A phenylalanine on a helix of 3-oxoacyl-ACP reductase offers its aromatic ring at a site made mostly of loops, and the binder facing it is a nanobody. All structures and binding effects described here are computed predictions, not measurements.

Target sequence: MSTILITGATSGLGRYVAFELVRSGHTVLAHGRDPGRTEQLVAELRTEGDAEGFVADLASLTQVRELGERVAGAHPGLDVLINNAGVGAGASGAGRELSADGHELRLAVNYLAPVVLTRALLPVLRANPPARVVNVGSVGQEPLDFDDIEFRRGYDGFAAYRRAKFALAAHTFALAEELADSGVSVNVLHPATFMDTAMVREGGVTPWNSVADGAPGVLALATKDMGTGNYFDGTDRARAHEATYDREVQKRLSAVTDQLLAL

Starting nanobody: QVQLVESGGGVVQPGRSLRLSCAASGFTFDFDVAGWYRQAPGKQRELVASIPLITGKTNYADSVKGRFTISRDNSKNTMYLQMNSLKPEDTAVYYCAKIVYGSLTQVLLYWGQGTQVTVSS

Numbering runs sequentially along each chain, with no antibody scheme. In the binder's CDR3 loop, Val100, Gln106 and Leu108 gather around that ring, target Phe158. Binder Phe31 lies against target Gln141, Glu142, Pro143 and Arg162, and binder Ile54 against Ala240 and His241. Each variant is built on and compared with the incumbent, the best design so far.

What does L109Y do in CDR3? Predicted affinity holds about level, and the start remains the incumbent. Leucine touches target Val205, whereas tyrosine rests against Asp196, apparently an even trade.

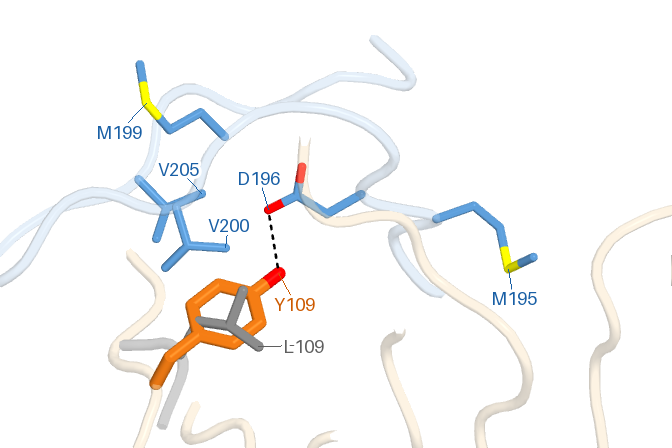
L109Y near target Asp196 and Val205, with the old side chain gray, the new one orange and target residues blue. Only one of the repeated predictions is pictured each time, with dashes for its possible hydrogen bonds; the discussion ignores those that don't recur across predictions.

How does G102P, which stiffens CDR3, fare? Predicted affinity is about the same, so glycine stays. Proline keeps the backbone hydrogen bond to target Ala89 and reaches Phe158. The pose shifts, and gains such as binder Leu104 meeting target Val136 may be offset as binder Gln106 leaves target Gly90 and Phe158.

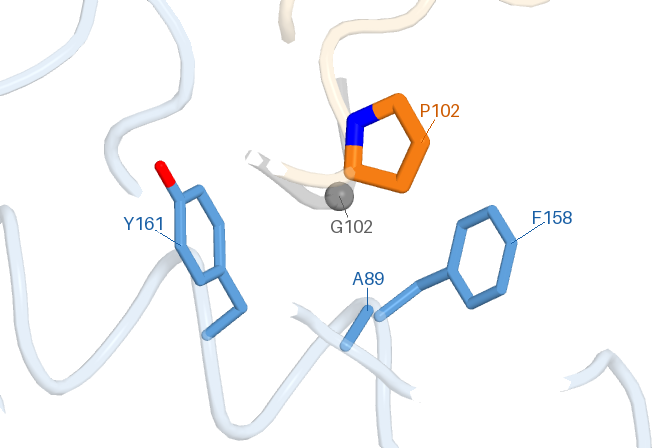
G102P beside target Ala89, Phe158 and Tyr161.

What follows from L108W, farther along the loop? Predicted affinity falls. Leucine sits against target Phe158, but the tryptophan variant cannot be placed reliably, so crowding by the larger side chain is only a guess.

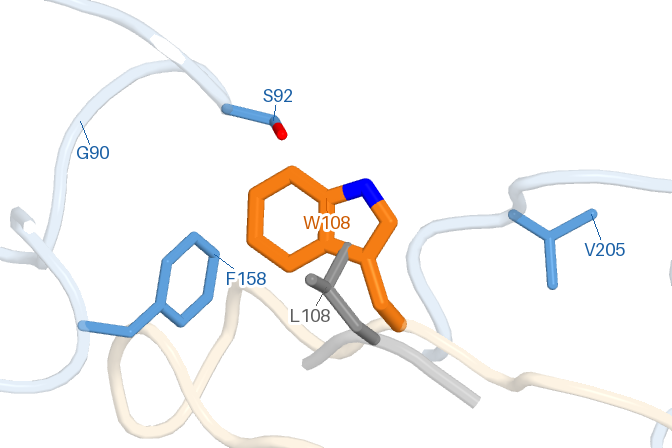
L108W with target Gly90, Ser92 and Phe158.

Does V107Y, next door, make a difference? Predicted affinity hardly moves, and the change is dropped. Valine only grazes target Met195, while tyrosine lies against Phe194. Binder Tyr101 also gains Phe194, but binder Val33 loses target Val139, which may cancel the benefit.

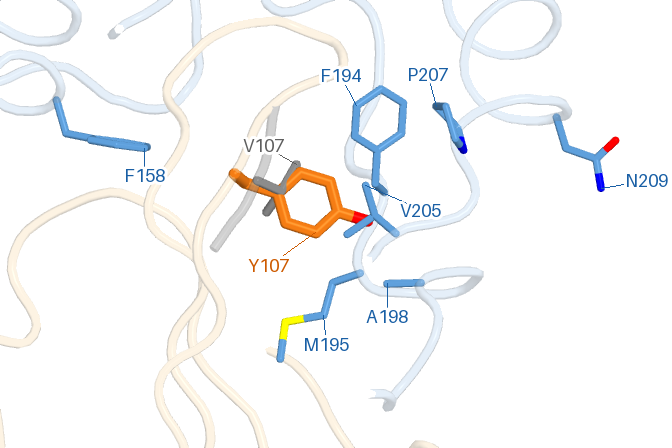
V107Y near target Phe194 and Met195.

What happens with G102R in CDR3? Predicted affinity rises, making this the incumbent. Arginine keeps the backbone bond to target Ala89, leans on Phe158 and hydrogen-bonds to the Gly90 backbone, which binder Gln106 releases as the pose shifts. Proline also reaches Phe158 without benefit, so the bond to Gly90 is a plausible difference.

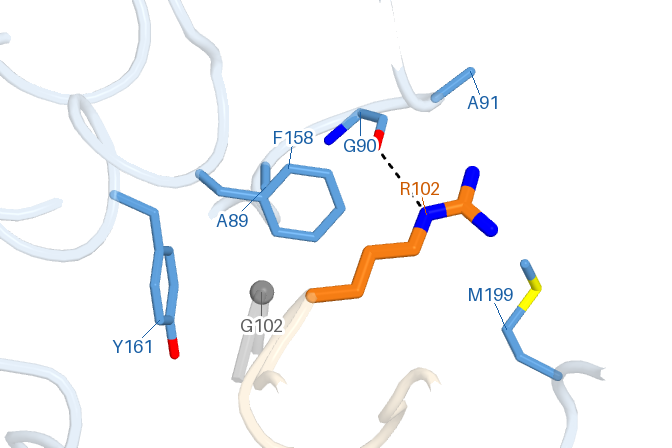
G102R among target Ala89, Gly90 and Phe158.

How does V107Y behave alongside binder Arg102? Predicted affinity falls sharply. Valine brushes target Phe194 and Met199, and the tyrosine variant has no dependable modelled arrangement to explain the loss. A change tolerated in one background can be costly in another.

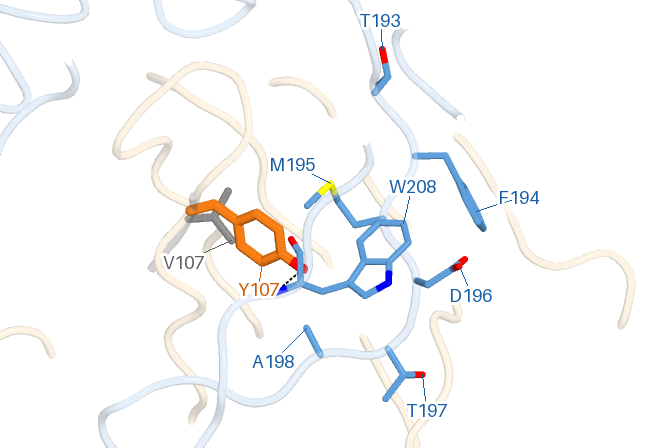
V107Y with target Phe194, Met195 and Trp208.

What comes of I99L/R102G/V107Y/L109I, all in CDR3? The result is a fall in predicted affinity. Binder position 99 loses target Phe194, and glycine gives up arginine's contacts with Gly90 and Phe158. Binder Tyr107 and Ile109 meet target Val200 and Val205, respectively, apparently without making up the difference. No single change can be blamed.

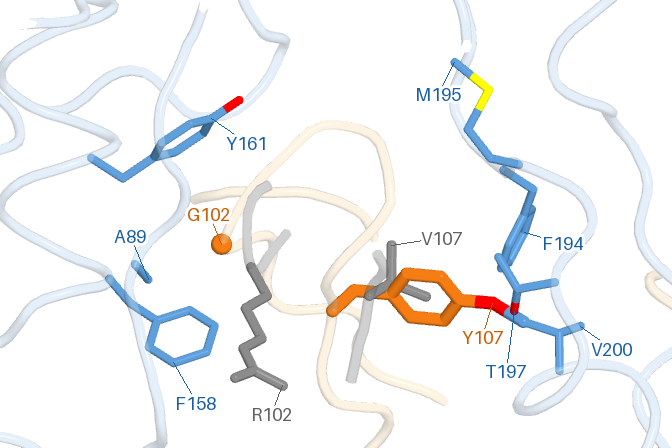
R102G/V107Y near target Ala89, Phe158, Phe194 and Val200.

And F31W/P52T/T55S/R102G, spread over all three binding loops? Predicted affinity rises, and the whole set carries forward. Binder Trp31 keeps target Gln141, Glu142 and Arg162 and adds Pro143, while binder Thr52 settles against target Val139, which proline only skims. Binder Ser55 makes little contact, and with glycine back at 102, binder Gln106 bonds to the backbone of target Ala89 and Gly90. The broader ring and closer packing may both help, but the credit belongs to the group.

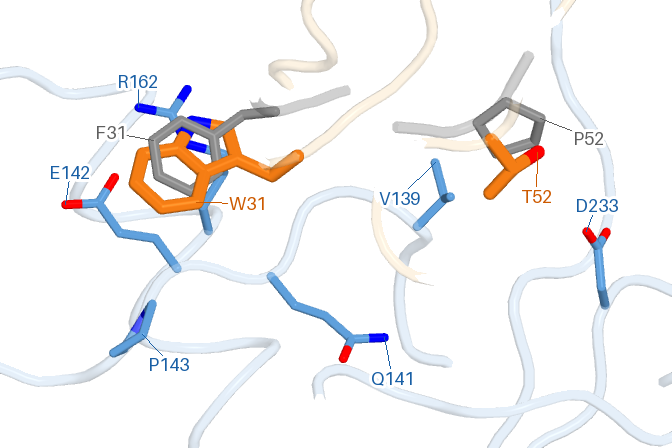
F31W/P52T beside target Val139, Gln141, Glu142, Pro143 and Arg162.

Where does W31Y/S55T/Y101W/V107Y lead? Predicted affinity falls steeply. Of tryptophan's target partners, binder Tyr31 keeps only Arg162, and binder position 101 moves from target Val139 to Thr193 and Phe194. Binder Thr55 gains a hydrogen bond to target Asp233 and binder Tyr107 meets Phe194, but the lost coverage may matter more.

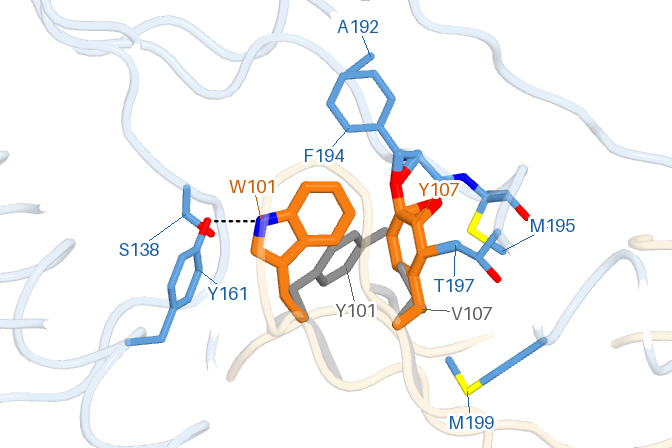
Y101W/V107Y with target Ser138, Tyr161 and Phe194.

What about the related set W31Y/Y101W/V107Y/L109I? Here too predicted affinity falls. Binder Trp101 keeps target Val139 and adds Thr193, while binder Tyr107 and Ile109 make only glancing contact. Binder Tyr31 again loses target Gln141 through Pro143, a plausible cost that neither set isolates.

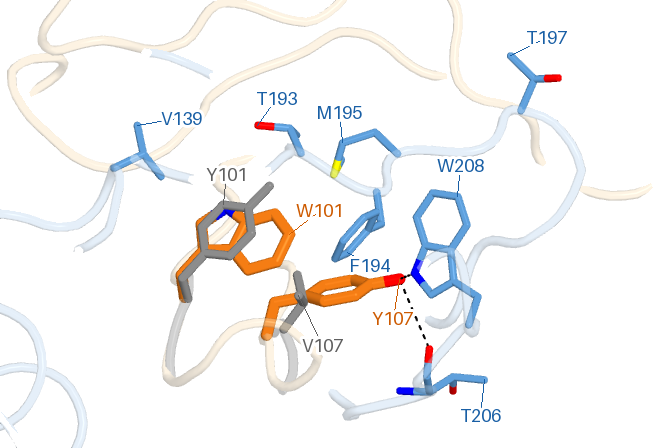
Y101W/V107Y near target Val139, Thr193 and Phe194.

How does W31K/N59V/V100Y/L104F compare? Predicted affinity falls. Binder Lys31 finds no lasting partner, perhaps because a flexible cation is a poor substitute for a flat ring beside target Arg162. Binder Tyr100 retains target Phe158, binder Phe104 touches target Leu13 as well as Pro191, and binder position 59 has no stable contact either way.

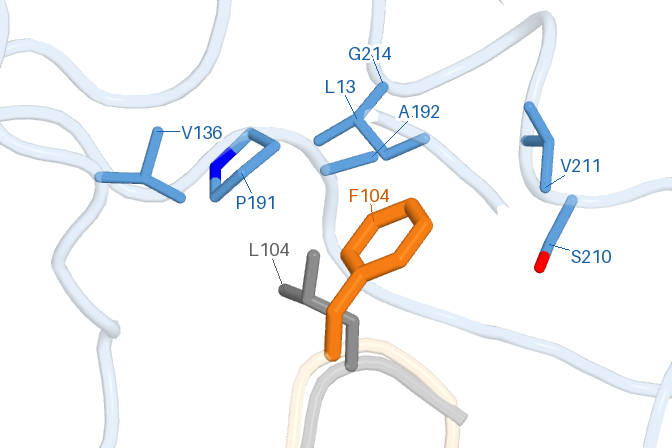
L104F among target Leu13, Val136 and Pro191.

What is the effect of I54N/S55W/V100F/L108I, in CDR2 and CDR3? It brings a fall in predicted affinity. Binder Ile54 fits against target Val139, Gln141, Tyr231, Ala240 and His241, a patch asparagine scarcely reaches, although binder Trp55 covers part of it. Binder Ile108 keeps target Phe158, but binder Phe100 moves to Arg162, and binder Trp31 loses both Arg162 and Pro143. Any of these losses could contribute.

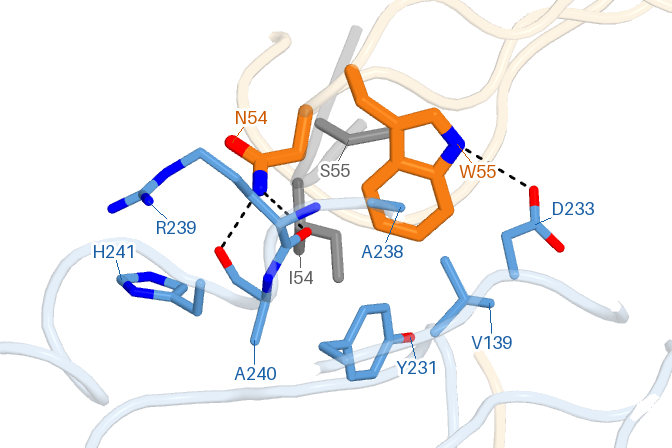
I54N/S55W with target Tyr231, Asp233, Ala240 and His241.

What does Y101E, an acid for an aromatic in CDR3, do? Predicted affinity rises, and the variant becomes the incumbent. Tyrosine rests on target Val139, whereas glutamate hydrogen-bonds to Ser138 and Tyr161. Their hydroxyl groups are good donors for a carboxylate, which probably explains the gain. Binder Ser55 and Lys57 also acquire hydrogen bonds to target Asp233.

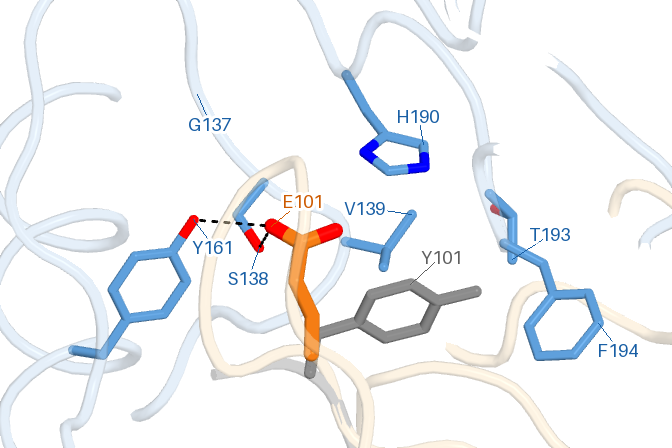
Y101E beside target Ser138, Val139 and Tyr161.

How does I54N fare on its own in CDR2? Predicted affinity falls a long way. Asparagine bonds to the backbone of target Arg239 but gives up isoleucine's packing against Gln141, Ala240 and His241. Binder Trp31 moves onto the last two, leaving target Glu142 and Arg162, and binder Asp32 loses its backbone bond to target Val139. Nonpolar bulk here seems to help keep CDR1 in place.

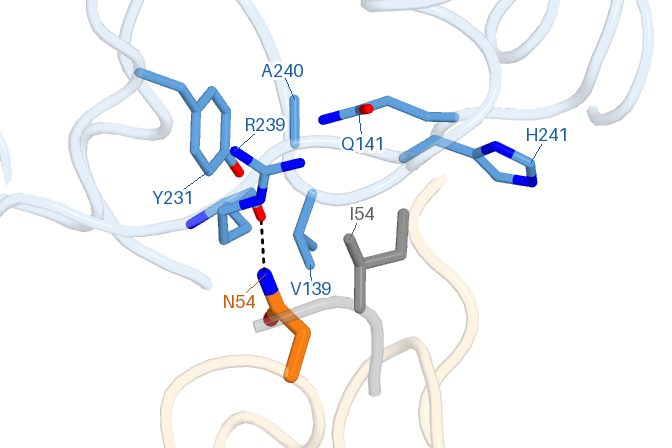
I54N near target Gln141, Arg239, Ala240 and His241.

What results from W31F/T52R/S55T/L104P? There is a large fall in predicted affinity. Binder Phe31 keeps tryptophan's partners, and binder Arg52 forms a salt bridge with target Asp233 as position 55 loses its hydrogen bond there. Binder Pro104 makes a backbone bond with target Met195 but loses leucine's reach to Leu13, Val136 and Pro191. Vacating that nonpolar pocket is a likely cost, though it is not tested alone.

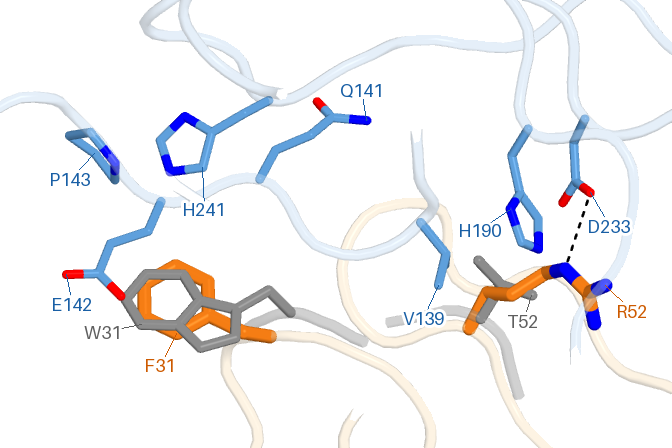
W31F/T52R with target Val139, Glu142, Pro143 and Asp233.

The best design overall carries F31W/P52T/T55S/Y101E. Its predicted affinity is far above that of the start, and its interface is modelled with moderate confidence.

Its sequence: QVQLVESGGGVVQPGRSLRLSCAASGFTFDWDVAGWYRQAPGKQRELVASITLISGKTNYADSVKGRFTISRDNSKNTMYLQMNSLKPEDTAVYYCAKIVEGSLTQVLLYWGQGTQVTVSS

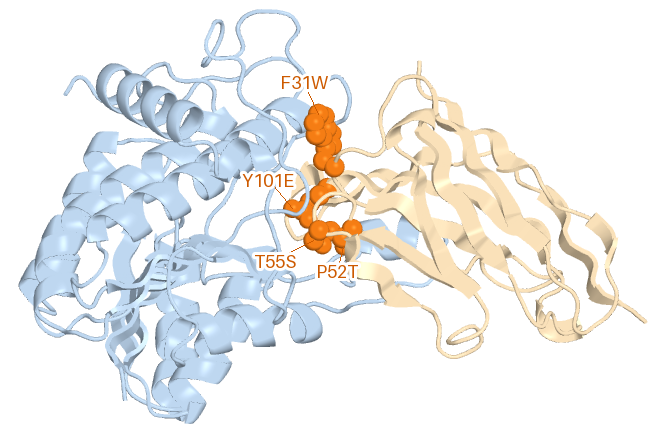
The whole final complex, with the target pale blue, the binder pale orange and side chains that differ from the start as orange spheres.

Against this target, the predictions favor an acid at binder position 101 to pair with target Ser138 and Tyr161, and a nonpolar side chain such as isoleucine at 54 against Ala240 and His241. Single changes support both. Evidence from grouped changes suggests a broad aromatic at binder position 31 over target Glu142, Pro143 and Arg162, leucine at 104 in the pocket by Pro191, and small hydroxyl-bearing residues at 52 and 55.

The favored design also keeps binder Val100 and Leu108 on target Phe158, the backbone bond from binder Gly102 to target Ala89, and salt bridges from binder Asp32 to target Arg162 and from binder Lys57 to target Asp233 and Asp236. On the binder, the predictions argue against asparagine at 54, tryptophan at 108 and tyrosine at 107, which is neutral at best.